The target is a DUF2188 domain-containing protein from unclassified Bacteroidota, possibly just one domain of it, and the binder is an antibody Fv. All structures and binding effects here are computational predictions, with no experimental measurement behind them.

Target sequence: MSMRKFYTKKRGKSLASLAQQVEVAKFHVISGDSNWRVVSEGNVKAIKAFSTMEQAVTFAKVIAEKRTGEVVVHEDSGQIKDRITFTVAH

Starting design: VH: EVQLVESGGGLVQPGGSLRLSCAASGFTIRTTYIHWVRQAPGKGLEWVASILPIISLTYYADSVKGRFTISADTSKNTAYLQMNSLRAEDTAVYYCARDGYDEDESNGGMAYWGQGTLVTVSS VL: DIQMTQSPSSLSASVGDRVTITCRASQSDIDAVAWYQQKPGKAPKLLIYSATSLQSGVPSRFSGSRSGTDFTLTISSLQPEDFATYYCQQGQKAPLTFGQGTKVEIK

Computed backbone of the complex, before any changes:
Amino acid sequence: MSMRKFYTKKRGKSLASLAQQVEVAKFHVISGDSNWRVVSEGNVKAIKAFSTMEQAVTFAKVIAEKRTGEVVVHEDSGQIKDRITFTVAH
Amino acid sequence: EVQLVESGGGLVQPGGSLRLSCAASGFTIRTTYIHWVRQAPGKGLEWVASILPIISLTYYADSVKGRFTISADTSKNTAYLQMNSLRAEDTAVYYCARDGYDEDESNGGMAYWGQGTLVTVSS
Amino acid sequence: DIQMTQSPSSLSASVGDRVTITCRASQSDIDAVAWYQQKPGKAPKLLIYSATSLQSGVPSRFSGSRSGTDFTLTISSLQPEDFATYYCQQGQKAPLTFGQGTKVEIK
């Protein structure tokens, strides 16, 4: 049995275990009637609205990066188009 | 001309189930928050649940988690509250509500309310 | 969870009086505070949203203000139709929470 695999897994697991103790901030980019909105999970009020998806995604990435969170980008249909996860950098 | 109409209230025994409907007109529910708020006789307002239908994002009060389910059928422009394992303390008028119209975002105020539907949980 | 502590629980006032109702949020990053009026047998009516914004169709004698975590509804000159129960509410973070209400009685 390889001790290197378990050792590497333990280090990654330990970092992941610490991340699991912190609720991950999720931000959704969704279409509105004539705009694009950033919505935070746990916040019912939309954070901010933008005229384009690209503007909303750019904003959501900024706040998600600061909070080591996640951006979920939705198509107009509601289906997930993209998922952008910010993790602890090495 | 935004309207919300609740229905499905009535008398039910403890441990029973009931499904409330919130039929919306004058807007699409798909891209806005829909809330259920209840008021027990002679008491204040209590938030129960919310849904953002486009992504099925749901929130519940602790008092109803595991017993109540909020859902939406966007093709019928209708939200629902499925209430299971009902208790006497669930007796209330149940309102559905929508956040205020804002050209670019929800403002967090519930600007539109239905008339309410009475749920009575009694032996 | 965010508590909205509303005071007073009731008050009596005369027509023409200035009335102030206060609500304190338990956390400092809350800005989506709404005020509602409710009359017996009726659904609540939104008066103020986002702490200070007057809802369309609401008389200008109603106003909202904020100082830190303290939110205030003011009726500058109370009218006979203003007797009601008033609720504050934070509509920002789930679980959404209401204050316990303030009953305004007109002498």
């Amino acid at each position: 049995m390889s001790m290197r695999k378990f050792y590497t897994k333990k280090r990654g697991k330990s970092l992941a275990s610490l991340a699991q103790q912190v609720e991950v901030a999720k931000f959704h980019v969704i279409s509105g009637d004539s705009n694009w909105r950033v919505v935070s999970e746990g916040n019912v009020k939309a954070i901010k609205a933008f005229s384009t998806m690209e503007q909303a995604v750019t904003f959501a990435k900024v706040i998600a990066e600061k909070r080591t969170g996640e951006v979920v980008v939705h198509e107009d249909s509601g289906q997930i188009k993209d998922r952008i996860t910010f993790t602890v950098a090495h | 001309e935004v309207q919300l109409v609740e229905s499905g209230g009535g008398l039910v025994q403890p441990g029973g189930s009931l499904r409330l409907s919130c039929a919306a007109s004058g807007f699409t529910i798909r891209t806005t928050y829909i809330h259920w708020v209840r008021q027990a006789p002679g008491k204040g307002l209590e938030w129960v649940a919310s849904i953002l239908p486009i992504i099925s994002l749901t929130y519940y009060a602790d008092s109803v988690k595991g017993r109540f389910t909020i859902s939406a059928d966007t093709s019928k422009n209708t939200a629902y509250l499925q209430m299971n394992s009902l208790r006497a303390e669930d007796t209330a008028v149940y309102y559905c509500a929508r956040d205020g119209y804002d050209e670019d975002e929800s403002n967090g105020g519930m600007a539109y309310w239905g008339q309410g539907t009475l749920v009575t949980v009694s032996s | 969870d965010i508590q909205m502590t509303q005071s007073p629980s009731s008050l009596s006032a005369s027509v023409g009086d200035r009335v102030t109702i206060t609500c304190r949020a338990s956390q400092s990053d809350i800005d989506a505070v709404a005020w509602y009026q409710q009359k017996p047998g009726k659904a609540p009516k939104l008066l103020i949203y986002s702490a200070t914004s007057l809802q369309s169709g609401v008389p200008s004698r109603f106003s909202g203000s904020r100082s830190g975590t303290d939110f205030t509804l003011t009726i500058s000159s109370l009218q006979p139709e203003d007797f009601a129960t008033y609720y504050c509410q934070q509509g920002q973070k789930a679980p959404l929470t209401f204050g316990q209400g303030t009953k305004v009685e007109i002498k």

Heavy and light chain residues carry the prefixes H: and L:, and target residues carry none. Numbering runs sequentially along each chain, not by an antibody scheme.

The starting design grips the target loop from Glu41 to Lys45. H:Tyr33, H:Tyr59 and L:Leu96 pack around Val44, and H:Leu57 rests against Glu41. H:Tyr59 and L:Ala94 hydrogen-bond to the Gly42 backbone, H:Tyr33 and L:Gln92 to that of Val44, and L:Asp31 forms a salt bridge with Lys45. Nearby, H:Ile55 covers the strand residues His28, Ile30 and His74. H:Arg30 hydrogen-bonds to the Asp76 backbone, and H:Thr31 to Asp33 and Arg37.

## Mutant 1: H:Asp99 and H:Gly100

The replacements are H:aspartate 99 to glycine and H:glycine 100 to arginine, both in CDR-H3. The aspartate grazes Val44, while the glycine has no lasting target contact. The pair is predicted to be harmless but no improvement, so the start remains the working design. Neither new residue engages the target, which may explain the indifference, although H:Glu105 gains a salt bridge with Lys45.

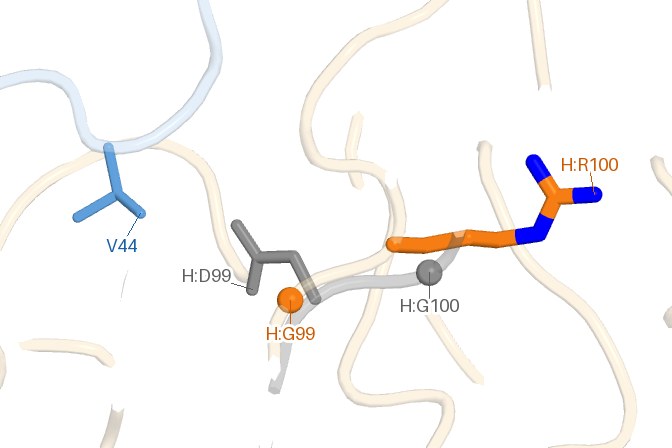
H:aspartate 99 to glycine and H:glycine 100 to arginine near Val44, with old side chains in gray, new ones in orange and target residues in blue. These views use one predicted model apiece and draw its polar contacts as dashes; the description keeps to bonds found in a majority of the models.

## Mutant 2: H:Thr31 and H:Asn107

H:threonine 31 to aspartate is paired with H:asparagine 107 to aspartate. The threonine bonds to Asp33 and, through its backbone, to Arg37; the asparagine makes no steady contact. The modelled interaction gets stronger, and this becomes the working design.

H:Asp31 keeps the backbone bond, adds a salt bridge with Arg37, packs on Gly32 and bonds to the Asp33 backbone, despite the like charge there. H:Arg30 gains bonds to Ser31, and H:Leu52 meets Val39. H:Asp107 stays unengaged, so the gain plausibly arises around H:Asp31, though neither replacement is tested alone.

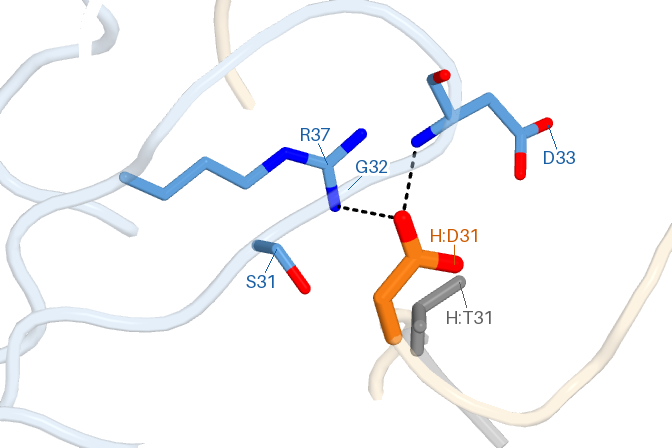
H:threonine 31 to aspartate with Ser31, Gly32, Asp33 and Arg37.

## Mutant 3: H:Leu57 and L:Ala32

Here H:leucine 57 to isoleucine accompanies L:alanine 32 to tyrosine. The leucine packs on Glu41, and the alanine just brushes Lys45. This mutant is expected to be a much weaker binder and is dropped. H:Ile57 still meets Glu41 and L:Tyr32 packs on Lys45, so the contacts do not explain the loss. Altered branching or added bulk may fit poorly.

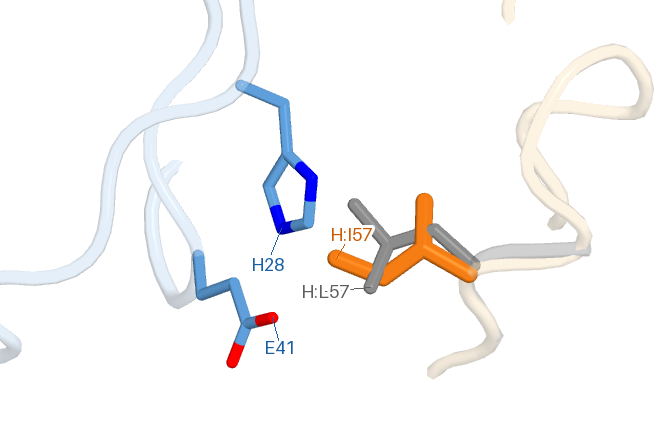
H:leucine 57 to isoleucine with His28 and Glu41, the old binder laid onto the new pose.

## Mutant 4: H:Leu57 and H:Tyr59

The replacements are H:leucine 57 to histidine and H:tyrosine 59 to alanine. The leucine lies on Glu41, while the tyrosine bonds to the Gly42 backbone and packs on Gly42 and Val44. Together they are predicted to be severely damaging and are not kept.

The histidine still touches Glu41, but alanine scarcely reaches Val44. H:Ile55 loses Ile30 and L:Gln92 loses its bond to Val44. New packing on Val39 and Ala46 apparently cannot make up for a looser hold on the loop, though the histidine may share the blame.

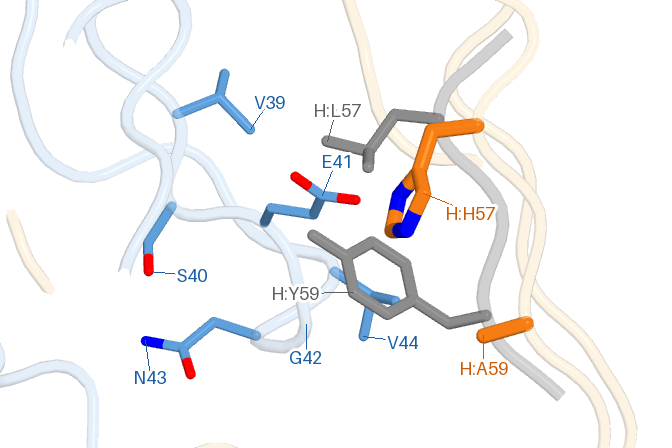
H:tyrosine 59 to alanine and H:leucine 57 to histidine beside the stretch from Val39 to Val44.

## Mutant 5: H:Thr32 and H:Gly100

H:threonine 32 to isoleucine comes with H:glycine 100 to arginine. Neither original residue holds a steady target contact. The mutant outperforms the working design in silico and takes its place.

H:Ile32 only skims Arg37, and H:Arg100 has no stable partner. H:Asp31 now packs on Arg37 but gives up its bond to the Asp33 backbone. These small shifts offer no clear explanation; the replacements may act by shaping the binder's own loops.

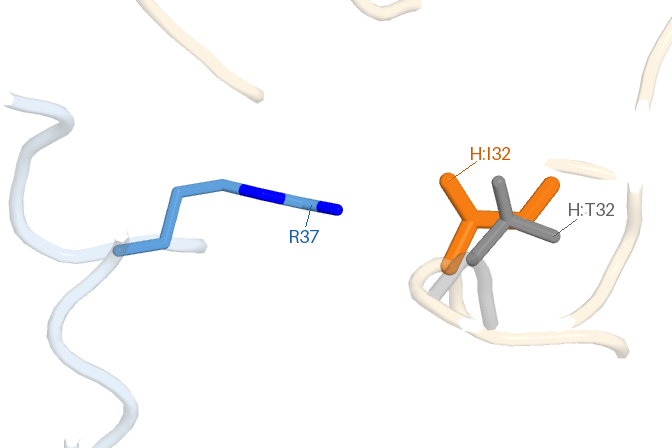
H:threonine 32 to isoleucine beside Arg37.

## Mutant 6: H:Ile55 and H:Tyr101

This mutant combines H:isoleucine 55 to threonine with H:tyrosine 101 to arginine. The isoleucine covers His28, Ile30 and His74, and the tyrosine lightly touches Arg37. The combination is predicted to be tolerated, without benefit, and the working design stands.

Threonine retains both histidines but misses Ile30, while H:Arg101 forms a salt bridge with Asp33. H:Leu57 gains His28, but H:Asp31 stops packing on Arg37 and H:Tyr59 on Val44. Gains and losses may simply cancel.

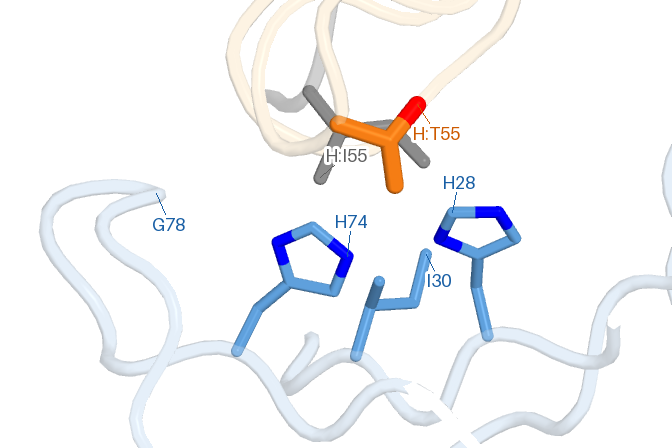
H:isoleucine 55 to threonine with His28, Ile30, His74 and Gly78.

## Mutant 7: H:Ile32 and H:Tyr33

The replacements are H:isoleucine 32 to valine and H:tyrosine 33 to lysine. The isoleucine skims Arg37, and the tyrosine by now only packs on Val44. The modelled interaction gets far weaker, so both are discarded.

Valine brushes Arg37 as before. Lysine packs on Val44 and even bonds to its backbone, while H:Ile55 loses Ile30. A flexible, charged side chain is probably a poor substitute for a ring against this hydrophobic residue.

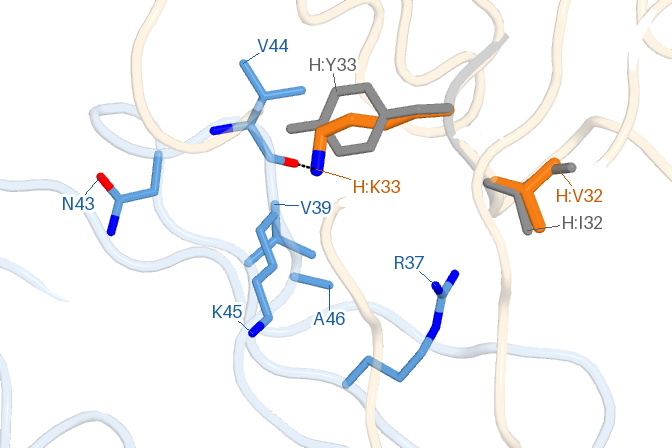
H:tyrosine 33 to lysine and H:isoleucine 32 to valine with Arg37, Val39 and Asn43 to Ala46.

## Mutant 8: H:Thr28 and H:Leu52

H:threonine 28 to lysine joins H:leucine 52 to tyrosine. The threonine has no regular contact, whereas the leucine packs on Val39. The result is expected to be a weaker binder and is set aside. H:Lys28 finds no partner, H:Tyr52 packs on both Ile30 and Val39, and H:Ile54 gains Ser77 and Gly78. The added contacts leave the decline unexplained, though the larger ring may crowd this patch.

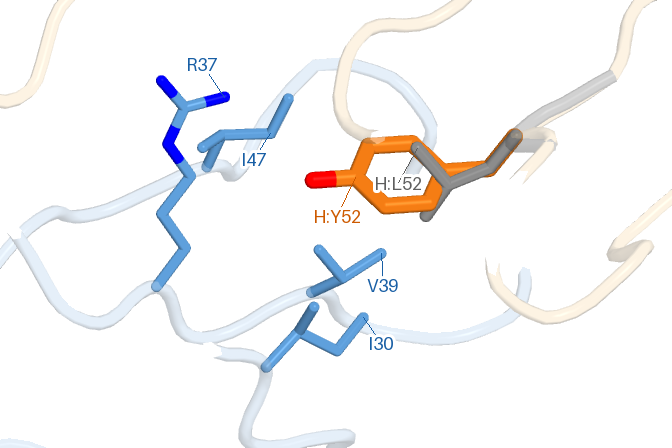
H:leucine 52 to tyrosine with Ile30, Arg37, Val39 and Ile47.

## Mutant 9: H:Arg30 and H:Ile32

H:arginine 30 to tyrosine is combined with H:isoleucine 32 to glutamate. The arginine bonds to the Ser31 side chain and to the backbones of Ser31 and Asp76; the isoleucine grazes Arg37. The mutant underperforms badly in silico and is not adopted.

The binder shifts on the target. Tyrosine keeps only the Asp76 bond, and glutamate forms no salt bridge with Arg37. Packing of H:Asp31 on Arg37 and H:Ile55 on Ile30 disappears. Arginine can donate several hydrogen bonds at once, which may be what anchors this edge.

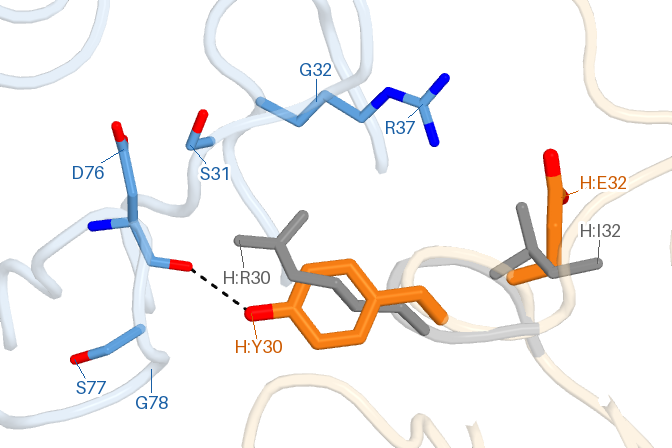
H:arginine 30 to tyrosine and H:isoleucine 32 to glutamate with Ser31, Gly32, Arg37 and Asp76 to Gly78.

## Mutant 10: H:Leu57 and L:Lys93

The replacements are H:leucine 57 to glycine and L:lysine 93 to threonine. The leucine rests on Glu41, and the lysine makes glancing contact with Gly42 and Asn43. The pair is predicted to be very harmful and is rejected. No reliable binding position emerges, so new contacts cannot be read. Glycine may both remove packing and loosen CDR-H2.

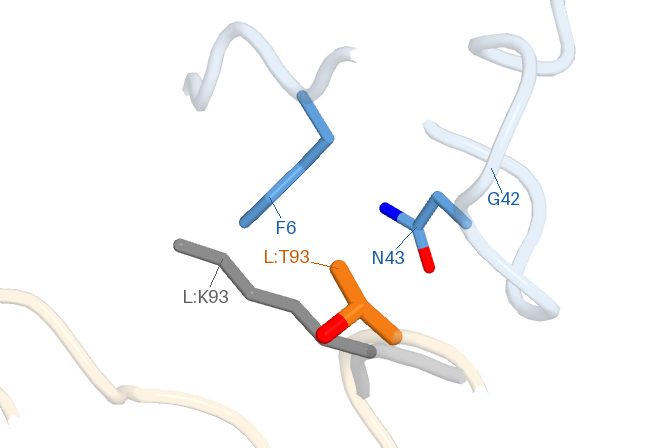
L:lysine 93 to threonine with Phe6, Gly42 and Asn43.

## Mutant 11: H:Leu52 and H:Asp99

H:leucine 52 to alanine is made alongside H:aspartate 99 to serine. The leucine packs on Val39, and the aspartate grazes Val44. A much weaker binder is expected, and the working design is unchanged. The complex is too uncertain to assign contacts. One possibility is that alanine leaves a gap over the target's hydrophobic strand surface.

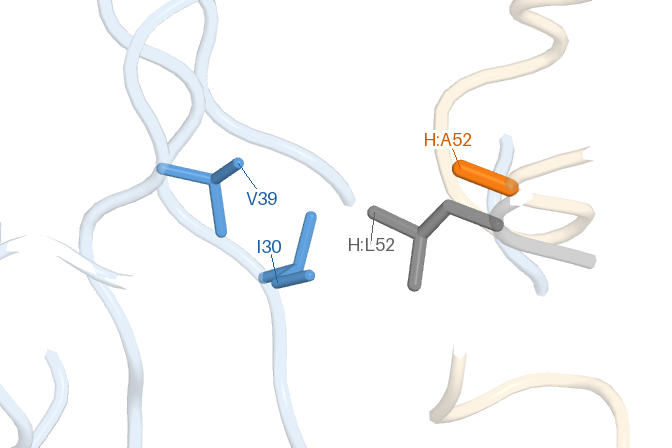
H:leucine 52 to alanine with Ile30 and Val39.

## Mutant 12: H:Arg30 and H:Gly108

This mutant carries H:arginine 30 to phenylalanine and H:glycine 108 to leucine. The arginine bonds to Ser31 and Asp76, while the glycine sits at the fringe of Lys45. The modelled interaction weakens sharply, and neither replacement is kept.

The binder again shifts. H:Phe30 packs on Ser77, H:Leu108 packs on Lys45, and H:Tyr33 regains its bond to Val44. A phenyl ring cannot supply arginine's hydrogen bonds, a likely cost that echoes mutant 9.

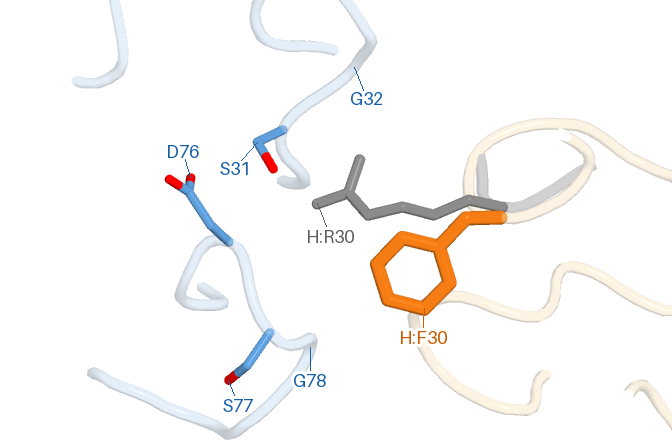
H:arginine 30 to phenylalanine with Ser31, Gly32 and Asp76 to Gly78.

## Mutant 13: H:Tyr33 and H:Asp99

H:tyrosine 33 to phenylalanine is paired with H:aspartate 99 to serine. The tyrosine packs on Val44, which the aspartate only brushes. The pair is predicted to be advantageous and enters the working design.

Both new residues meet Val44 much as before. H:Tyr59 adds packing and a hydrogen bond at Asn43, and H:Ser106 pairs backbones with Ala46, while H:Asp31 stops packing on Arg37 and H:Leu52 leaves Val39. Lower polarity near Val44 may let the loop seat better. Since the serine also appears in mutant 11, suspicion there falls mainly on H:Ala52.

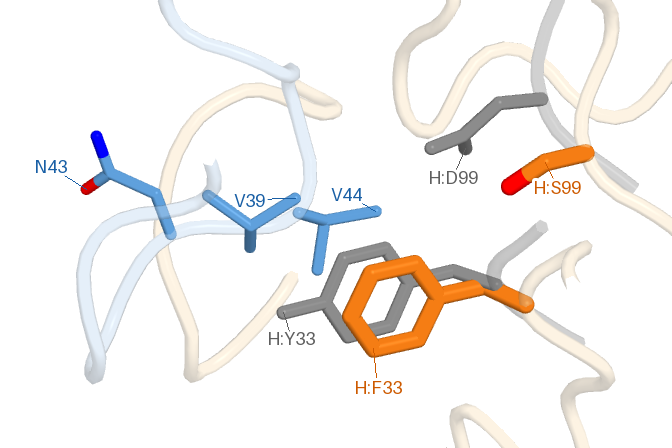
H:tyrosine 33 to phenylalanine and H:aspartate 99 to serine with Val39, Asn43 and Val44.

## Mutant 14: H:Asp31 and H:Glu103

The replacements are H:aspartate 31 to asparagine and H:glutamate 103 to lysine. The aspartate packs on Gly32, lies near Asp33 and holds Arg37 by a salt bridge and a backbone bond. The glutamate's backbone bonds to Asn35. The mutant performs about equally in silico and is not carried forward.

Asparagine trades those contacts for a bond to Asp33, and H:Arg30 loses Ser31. However, H:Lys103 keeps Asn35 and joins H:Ser106 in bonding to Arg37, while H:Tyr101 engages Asp33. The salt bridge thus seems dispensable when other polar contacts compensate.

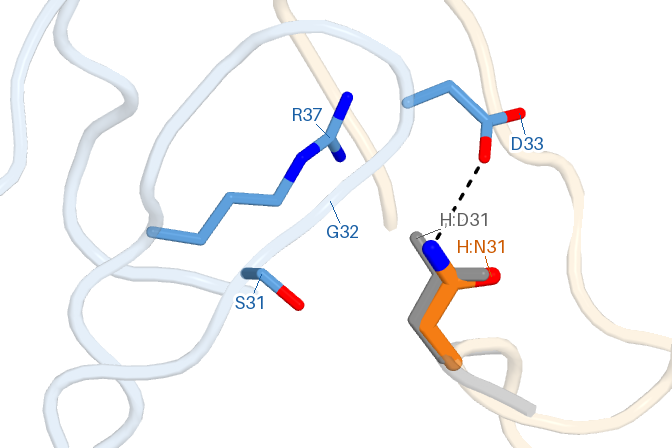
H:aspartate 31 to asparagine with Ser31, Gly32, Asp33 and Arg37.

## Mutant 15: H:Asp31 and H:Leu57

H:aspartate 31 to tryptophan accompanies H:leucine 57 to phenylalanine. The aspartate contacts Gly32 and Arg37 next to Asp33, and the leucine packs on Glu41. The combination is predicted to be highly damaging and is dropped.

Tryptophan lies on Gly32 and Asp33 without bonding to Arg37, and phenylalanine spans His28 and Glu41. H:Arg30 exchanges Ser31 for Ser77, and H:Leu52 loses its present contact with Ile30. Despite new CDR-H3 bonds to Asp33 and Arg37, either ring may be too bulky for its site.

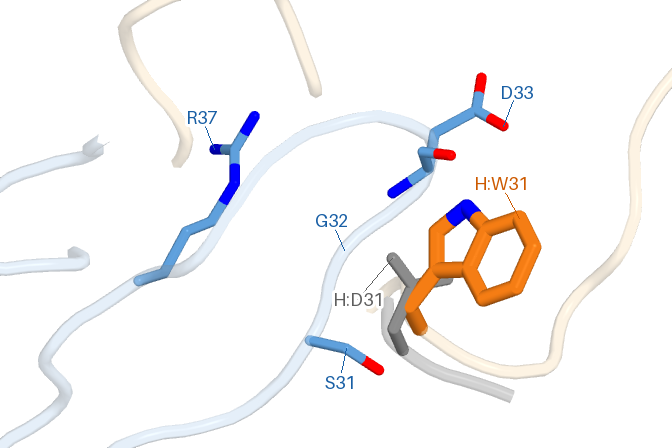
H:aspartate 31 to tryptophan with Ser31, Gly32, Asp33 and Arg37.

## The final design and what the target wants

Mutant 13 is the best design overall, predicted to bind far better than the start and with a confidently modelled interface. It carries H:Asp31, H:Ile32, H:Phe33, H:Ser99, H:Arg100 and H:Asp107.

Final design: VH: EVQLVESGGGLVQPGGSLRLSCAASGFTIRDIFIHWVRQAPGKGLEWVASILPIISLTYYADSVKGRFTISADTSKNTAYLQMNSLRAEDTAVYYCARSRYDEDESDGGMAYWGQGTLVTVSS VL: DIQMTQSPSSLSASVGDRVTITCRASQSDIDAVAWYQQKPGKAPKLLIYSATSLQSGVPSRFSGSRSGTDFTLTISSLQPEDFATYYCQQGQKAPLTFGQGTKVEIK

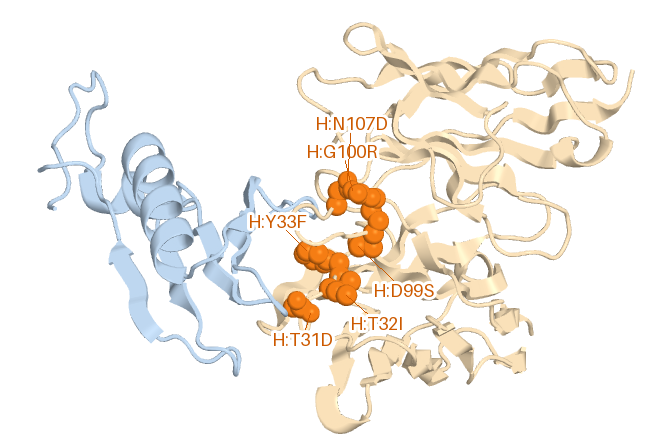
The whole final complex, with the target in pale blue, the binder in pale orange and side chains that differ from the start as orange spheres.

Because every replacement comes with a partner, single-position preferences remain inferences. The predictions favor enclosing Val44 with aromatic rings at H:33 and H:59, supported by L:Leu96. Backbone hydrogen bonds from L:Gln92, L:Ala94 and H:Ser106 complete the hold on Gly42 to Ala46. Over His28, Ile30 and His74, they favor the medium aliphatic side chains H:Leu52, H:Ile54 and H:Ile55, although threonine at H:55 is tolerated alongside H:Arg101. Leucine looks safest at H:57 against Glu41, since every mutant altering it is predicted to be much weaker.

At the polar edge, the predictions favor arginine at H:30 for Ser31 and Asp76, and a small polar residue, aspartate or asparagine, at H:31 near Asp33 and Arg37. They disfavor rings at H:30 and H:31, lysine at H:33, alanine at H:59, and either much smaller or bulkier residues at H:52. Extra contacts from a larger side chain are not in themselves a sign of stronger predicted binding.